A binder for this site on the Roadblock/LAMTOR2 domain-containing protein from Sorangium faces a mixed chemical problem. Helices display leucine, alanine and glycine beside acidic side chains, while nearby strands and loops add polar and basic groups. Covering nonpolar surface is generally favorable, but any charge buried along the way needs a partner.

The target sequence: MKPQQAPTDVPRDAVGRCLEEAAQGSGVRAVALAGEQGTLLGGAGGEEDLALLAALGAGCADRIAGYAELDELVDVVSGGDDFYATRLTVCDRTFYLASIGARIPRQHKVAAELGKILAPVLSA

The starting nanobody (VHH): QLQLVESGGGLVQAGGSMRLSCAASGTISSVLMGWHRQAPGKQRELVAKIILTHTIYDDSVKGRFTISRDNTKNTVYLQMNSLKVEDTAVYYCAALVFTDDFSEYWGQGTQVTVSS

Computed backbone of the complex, before any changes:
Amino acid sequence: MKPQQAPTDVPRDAVGRCLEEAAQGSGVRAVALAGEQGTLLGGAGGEEDLALLAALGAGCADRIAGYAELDELVDVVSGGDDFYATRLTVCDRTFYLASIGARIPRQHKVAAELGKILAPVLSA
Amino acid sequence: QLQLVESGGGLVQAGGSMRLSCAASGTISSVLMGWHRQAPGKQRELVAKIILTHTIYDDSVKGRFTISRDNTKNTVYLQMNSLKVEDTAVYYCAALVFTDDFSEYWGQGTQVTVSS
Repeated sequence: MKPQQAPTDVPRDAVGRCLEEAAQGSGVRAVALAGEQGTLLGGAGGEEDLALLAALGAGCADRIAGYAELDELVDVVSGGDDFYATRLTVCDRTFYLASIGARIPRQHKVAAELGKILAPVLSA
Repeated sequence: QLQLVESGGGLVQAGGSMRLSCAASGTISSVLMGWHRQAPGKQRELVAKIILTHTIYDDSVKGRFTISRDNTKNTVYLQMNSLKVEDTAVYYCAALVFTDDFSEYWGQGTQVTVSS
């Protein structure tokens, strides 16, 4: 019997479904959840580069002033559409939520649902 | 504190090729890495930058230079082809770490000299 380590250690599909559901009807074209170091944990959207979206979410979420080196990359991932990034606290850890087109609505509810998904993999 | 060490510079004839390496002391997988250069009497200028699989080049080097990286070795490379005398400069590796309060880190530089 072989243990299933990769699927049970990465809840990407569940995170993606949660974000896709939250994005419905909102004008969001793409959304990604990033860990504290900018790693893509899950996302939803068309042909957007979700890994870059996640990294930029971590880099831009608390930004008040622009960084020139980041603006060009934001244009690459957004195709000139609106880009949004925010910090989320989930299970007492920092995550970043980034989207193109519109903000994810009802972010407190989204954080609660993500908590259910992530708690098993965040506990020791 | 991230440390960056460049290597691979030297003397090369115009039309030749050279590969620079930048070894980082820590993980660079989600770090914006770049190469800059400074010619005598000029300001430091961007050559290329990379994050994940995305690359951006200064127009003066497009089609001739390629930035790449190996995350398992925490190393960034700059492959320079079709070198011109005007490429002569000190080349610096740089890192911008978003999640470390946007800290910038720079290497010591490596001299590239292109002779006719």

Residues are numbered sequentially along each chain, not by an antibody scheme. All structures and outcomes here come from computational prediction, not from measurement.

The first candidate is L32D+F102V. In the starting binder, L32 in CDR1 rests against target E69 and L73, and F102 in CDR3 against target G59, Y67 and L70. The pair is predicted to destabilize the complex, and no reliable binding pose emerges. An acid near target E69 and the loss of an aromatic ring could both contribute.

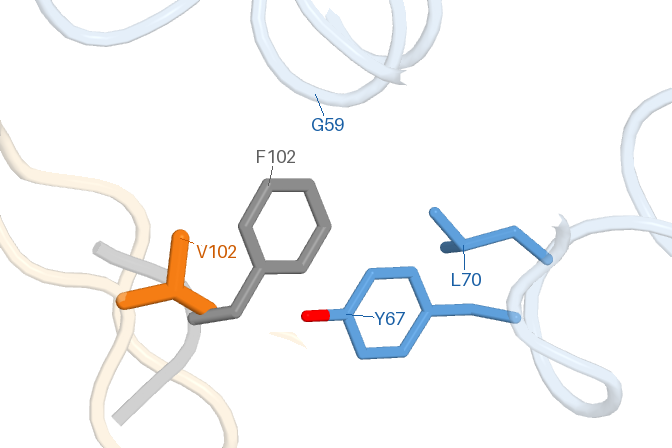
F102V is overlaid on the earlier pose near target G59, Y67 and L70, with the old side chain gray, the new one orange and the target blue. These views use one predicted model apiece and draw its polar contacts as dashes; the description keeps to bonds found in a majority of the models.

E104R reverses a CDR3 charge that lies close to the like charge of target E69. The predicted effect is neutral, so the start remains the current lead. Arginine forms a salt bridge with target E69, but competition from water may limit its value.

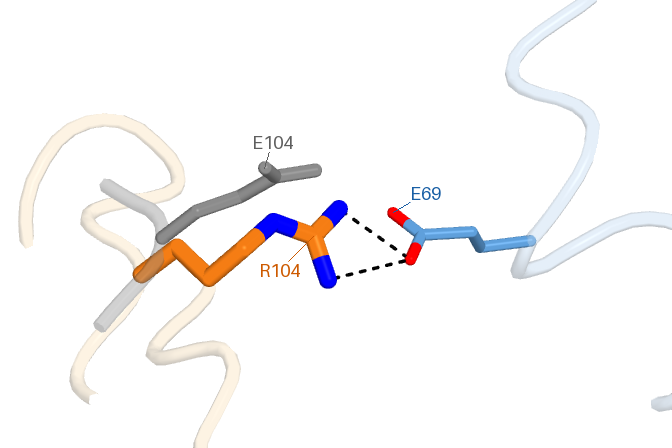
E104R is shown beside target E69.

T99G+D100P alters CDR3, where T99 hydrogen-bonds to and lies against target Q37, and D100 has no consistent partner. This candidate is expected to be a much stronger binder and becomes the current lead. G99 only grazes the target, while P100 meets target E36, T94 and Y96. Other contacts shift too: binder F98 gains target A58, and binder K49 moves its salt bridge from target E72 to E69. Flexible glycine beside rigid proline may reshape the loop favorably, though their contributions cannot be separated.

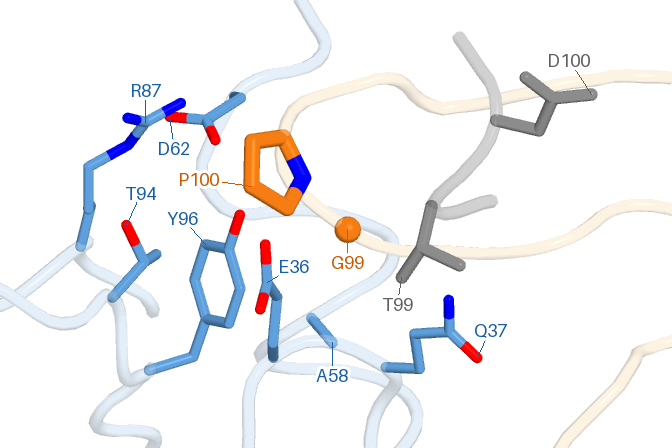
T99G+D100P appears with target E36, Q37, A58, T94 and Y96.

F98Y+G99Y+F102E changes the same loop. F98 covers target A55, A58, G59 and L70, G99 skims target E36, A58 and Y96, and F102 now meets target G59, R63 and Y67. The predicted effect is strongly negative, and the binder cannot be placed with confidence. Extra bulk at position 99 or added polarity at the phenylalanine positions could be responsible.

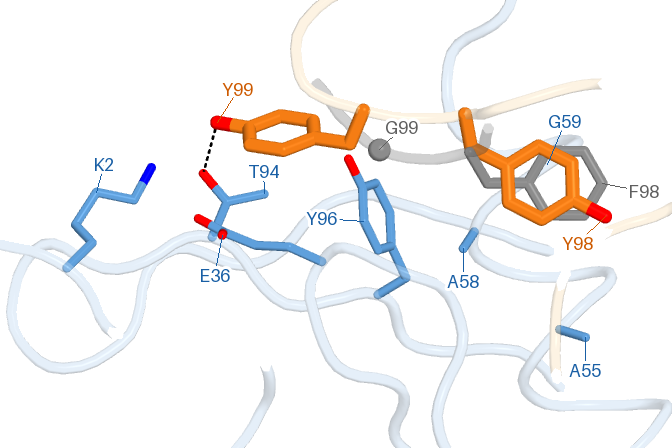
F98Y+G99Y is drawn among target E36, A55, A58, G59 and Y96.

S30N replaces a CDR1 serine that brushes target Q37, G38 and T39. It is predicted to stabilize the complex and is carried forward. Asparagine also reaches target A55, but its contacts are all faint and do not clearly explain the gain.

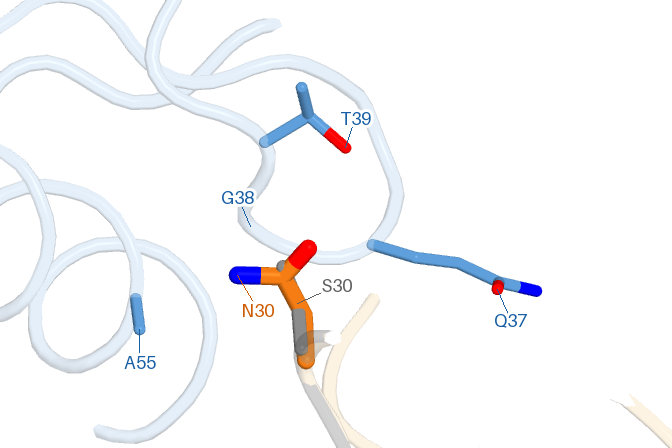
S30N is shown near target Q37, G38, T39 and A55.

E104R is tried again in this new background, where E104 lies against target Y67. Predicted binding is essentially unchanged, and the change is not kept. The salt bridge to target E69 forms again, a reminder that an attractive contact need not bring a net gain.

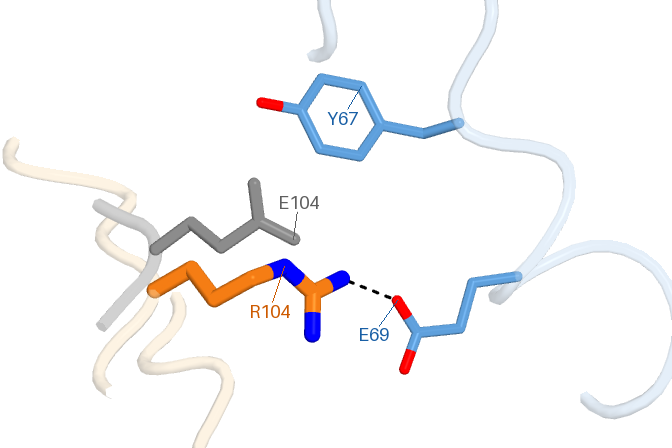
E104R appears with target Y67 and E69.

N30Q+F98E lengthens the amide that skims target Q37, G38, T39 and A55, and replaces the ring over target A55, A58, G59 and L70. A much weaker binder is expected, with no dependable pose. Placing a carboxylate on nonpolar surface is the likelier cause, although the changes are not tested separately.

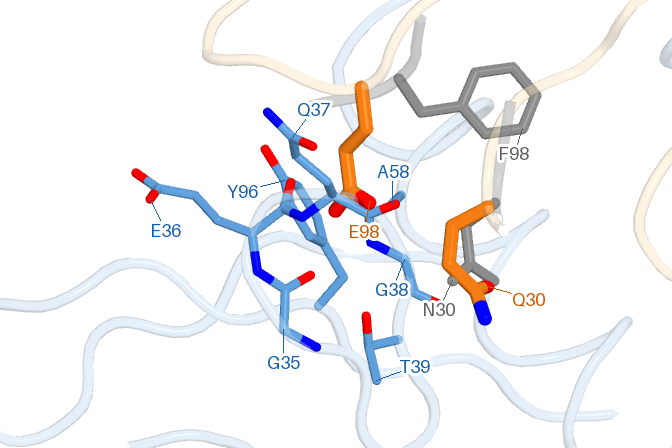
N30Q+F98E is overlaid on the earlier pose near target Q37, G38, T39, A58 and Y96.

I51V+F98L+F102W exchanges hydrophobic side chains for others of different size. I51 in CDR2 touches target L73, F98 covers its helical patch, and F102 touches target G59 and Y67. The combination is predicted to destabilize the complex greatly. V51 still meets target L73, but L98 loses target A58, and W102 shifts to target R63, G66 and E69. Shape seems to matter here as well as hydrophobicity.

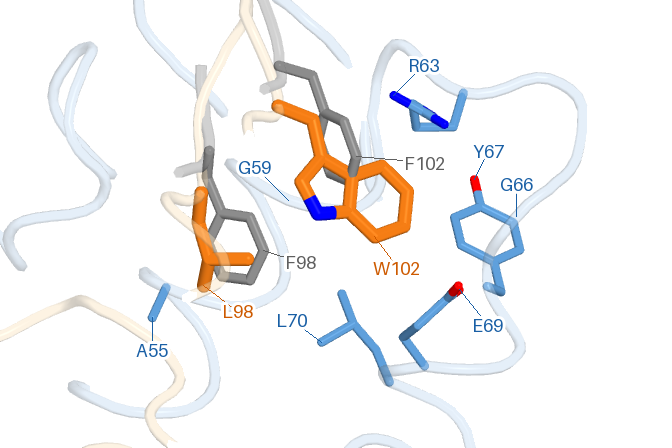
F98L+F102W is drawn with target A55, G59, R63, G66, E69 and L70.

I51V+E104T shortens the side chains that contact target L73 and Y67, respectively. The predicted effect is large and negative. V51 keeps its partner, T104 has no lasting one, and binder F102 also loses target Y67. Valine may fill position 51 poorly, since the previous candidate shares it, but neither candidate isolates that change.

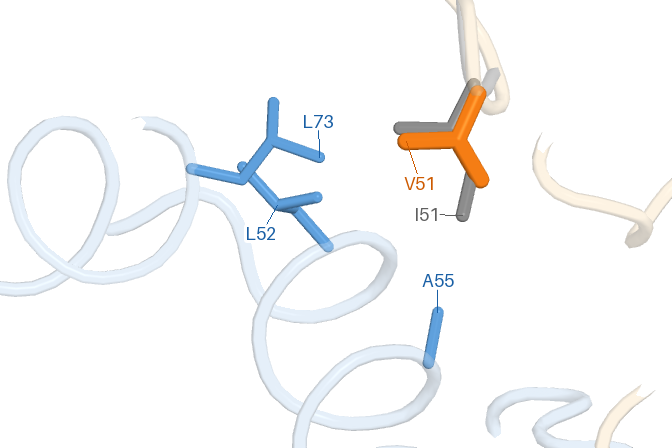
I51V is shown near target L52, A55 and L73.

L52T changes the binder's CDR2 leucine that sits against target A51 and the target's own L52. The result is expected to be a far weaker binder. Threonine retains only target A51. New contacts appear, including a hydrogen bond from binder T53 to target D49, while binder E104 approaches the like charge of target E69. Leucine's longer nonpolar reach is probably hard to replace.

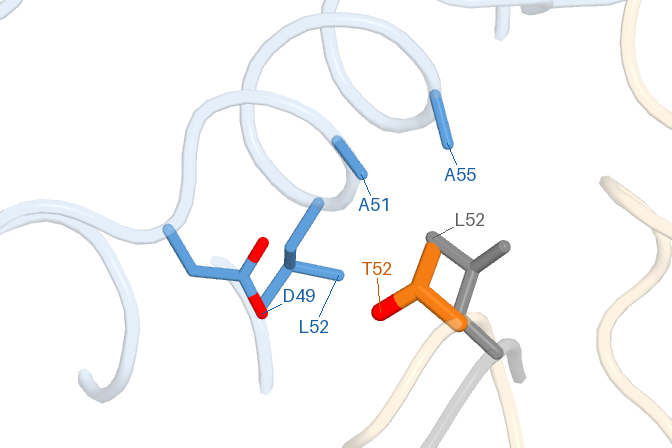
Binder L52T appears with target D49, A51, L52 and A55.

F98S+F102Q puts polar groups in place of the ring on target A55, A58, G59 and L70 and the ring on target G59 and Y67. Predicted stability falls sharply. S98 keeps only target A58, and Q102 moves to target I64, suggesting that much of the helical surface is left uncovered.

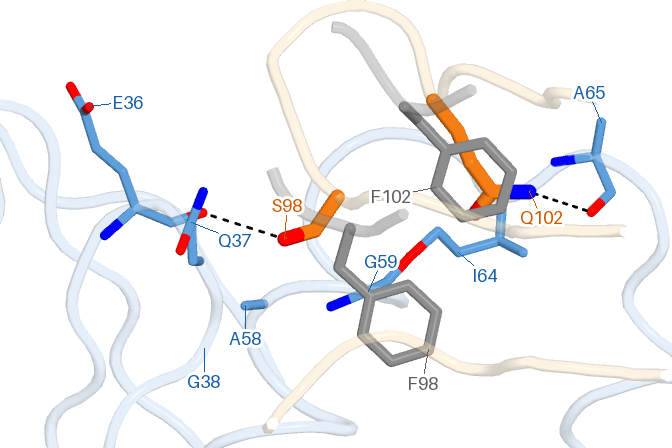
F98S+F102Q is drawn among target Q37, A58, G59 and I64.

I51N swaps the isoleucine on target L73 for an amide of similar size. This single change is predicted to destabilize the complex severely, and no trustworthy pose remains. Position 51 apparently needs nonpolar character, perhaps because an amide there sheds water without finding hydrogen-bond partners.

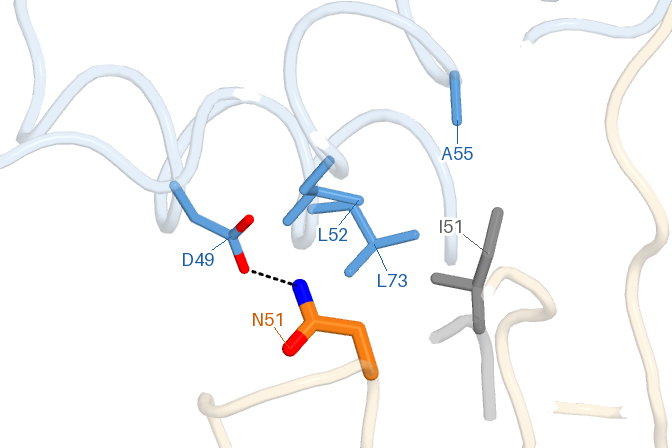
I51N is shown with target D49, L52, A55 and L73.

L96Q replaces a CDR3 leucine that leans on target Y67 in the current lead. The predicted effect is negative. Glutamine hydrogen-bonds to target E69, but binder F102 loses target G59, so the new bond seems not to repay the lost packing.

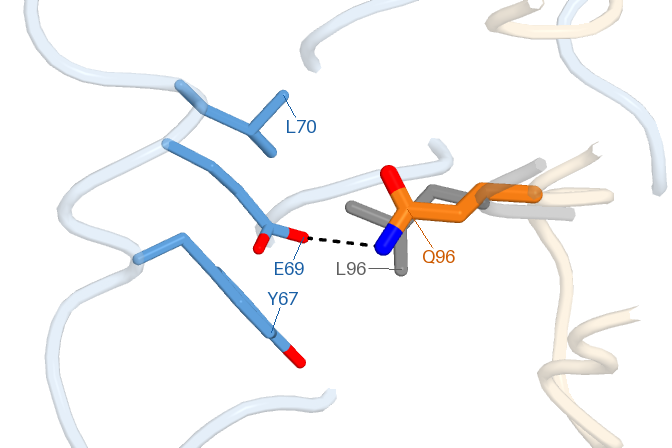
L96Q appears beside target Y67, E69 and L70.

I51N+G99N places asparagine both at the contact with target L73 and at the glycine that skims target E36, A58 and Y96. A much weaker binder is expected, and its placement is uncertain. I51N alone already gives such a result, so little can be concluded about G99N.

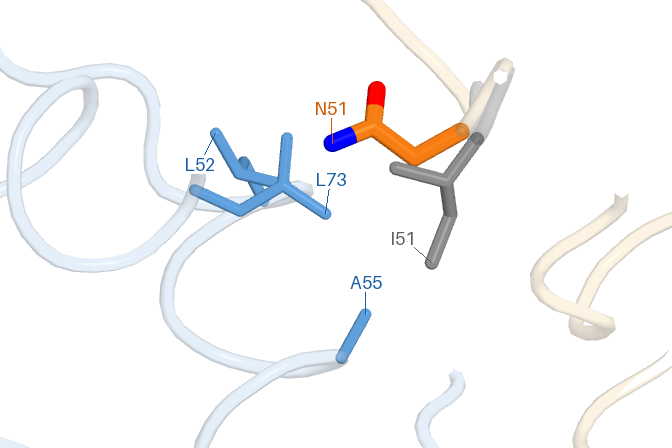
I51N is overlaid on the earlier pose near target L52, A55 and L73.

I51L+P100D+E104R changes the isoleucine on target L73, the proline on target E36 and Y96, and the glutamate on target Y67. Together they are predicted to stabilize the complex, and this candidate becomes the current lead. L51 spreads across target L52, A55, L56 and L73. D100 forms a salt bridge with target R87 and hydrogen bonds with target T94 and Y96, while R104 pairs with target E69. Aspartate had no regular partner at position 100 in the start, so the neighboring G99 may now help position it. Better packing and these polar contacts are both plausible causes, whereas E104R alone was neutral.

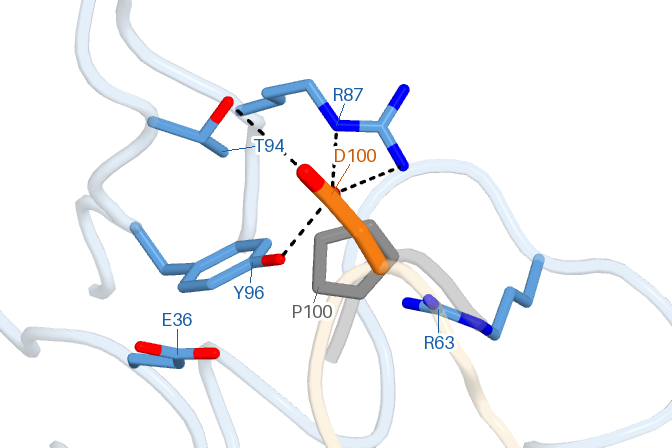
P100D is drawn with target E36, R63, R87, T94 and Y96.

I56G removes a CDR2 side chain that rests on target E72 and L73. The candidate is expected to be a weaker binder. Glycine makes no persistent contact, and fresh packing by binder L32 and K49 apparently fails to compensate.

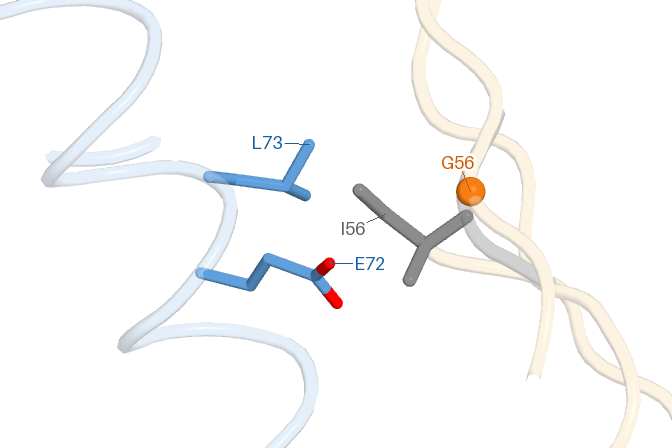
I56G is shown beside target E72 and L73.

F98R+F102V replaces the ring now touching target Q37, A55, A58, G59 and L70 and the one touching target G59 and R63. The predicted effect is strongly negative. R98 hydrogen-bonds to the backbone of target A58, G59 and A61 but comes near the positive charge of target R87. V102 meets target Y67, and binder D100 loses target T94. Repulsion and reduced aromatic coverage probably outweigh the new bonds.

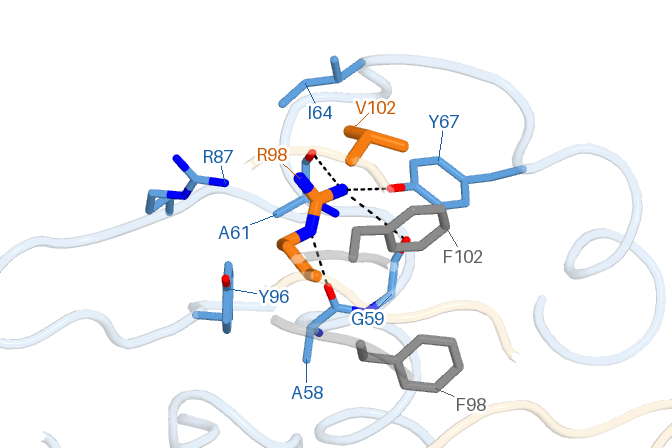
F98R+F102V appears with target A58, G59, A61, Y67, R87 and Y96.

The best design overall is S30N+I51L+T99G+E104R, with position 100 back at its starting aspartate. It is expected to be a much stronger binder than the start, and its interface is modelled with confidence.

Its sequence: QLQLVESGGGLVQAGGSMRLSCAASGTISNVLMGWHRQAPGKQRELVAKILLTHTIYDDSVKGRFTISRDNTKNTVYLQMNSLKVEDTAVYYCAALVFGDDFSRYWGQGTQVTVSS

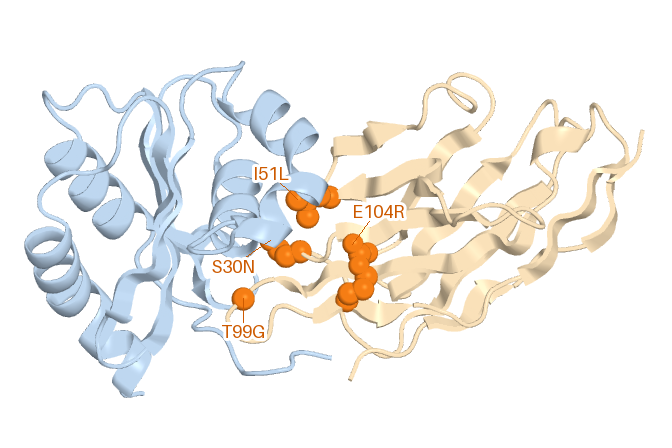
The whole complex is shown with the target pale blue, the binder pale orange and the side chains that differ from the start as orange spheres.

The predictions favor a binder that covers this target's helices with well-fitted nonpolar side chains. In CDR2, that means leucines at 51 and 52 and isoleucine at 56, spanning target A51, L52, A55, L56 and L73. In CDR3, it means keeping leucine at 96 and phenylalanines at 98 and 102, although the rings were only changed in combinations. Glycine at 99 appears to suit the loop, and asparagine is preferred to serine at 30.

Around this core, the favored design matches polar groups: binder D100 with target R87, T94 and Y96, binder K49 with target E72 and the backbone of E69, and binder H54 with target D49. Arginine at 104 is accepted but brings no predicted gain alone. The predictions argue against shrinking the core side chains, making them polar or charged, or giving up their packing for an extra hydrogen bond.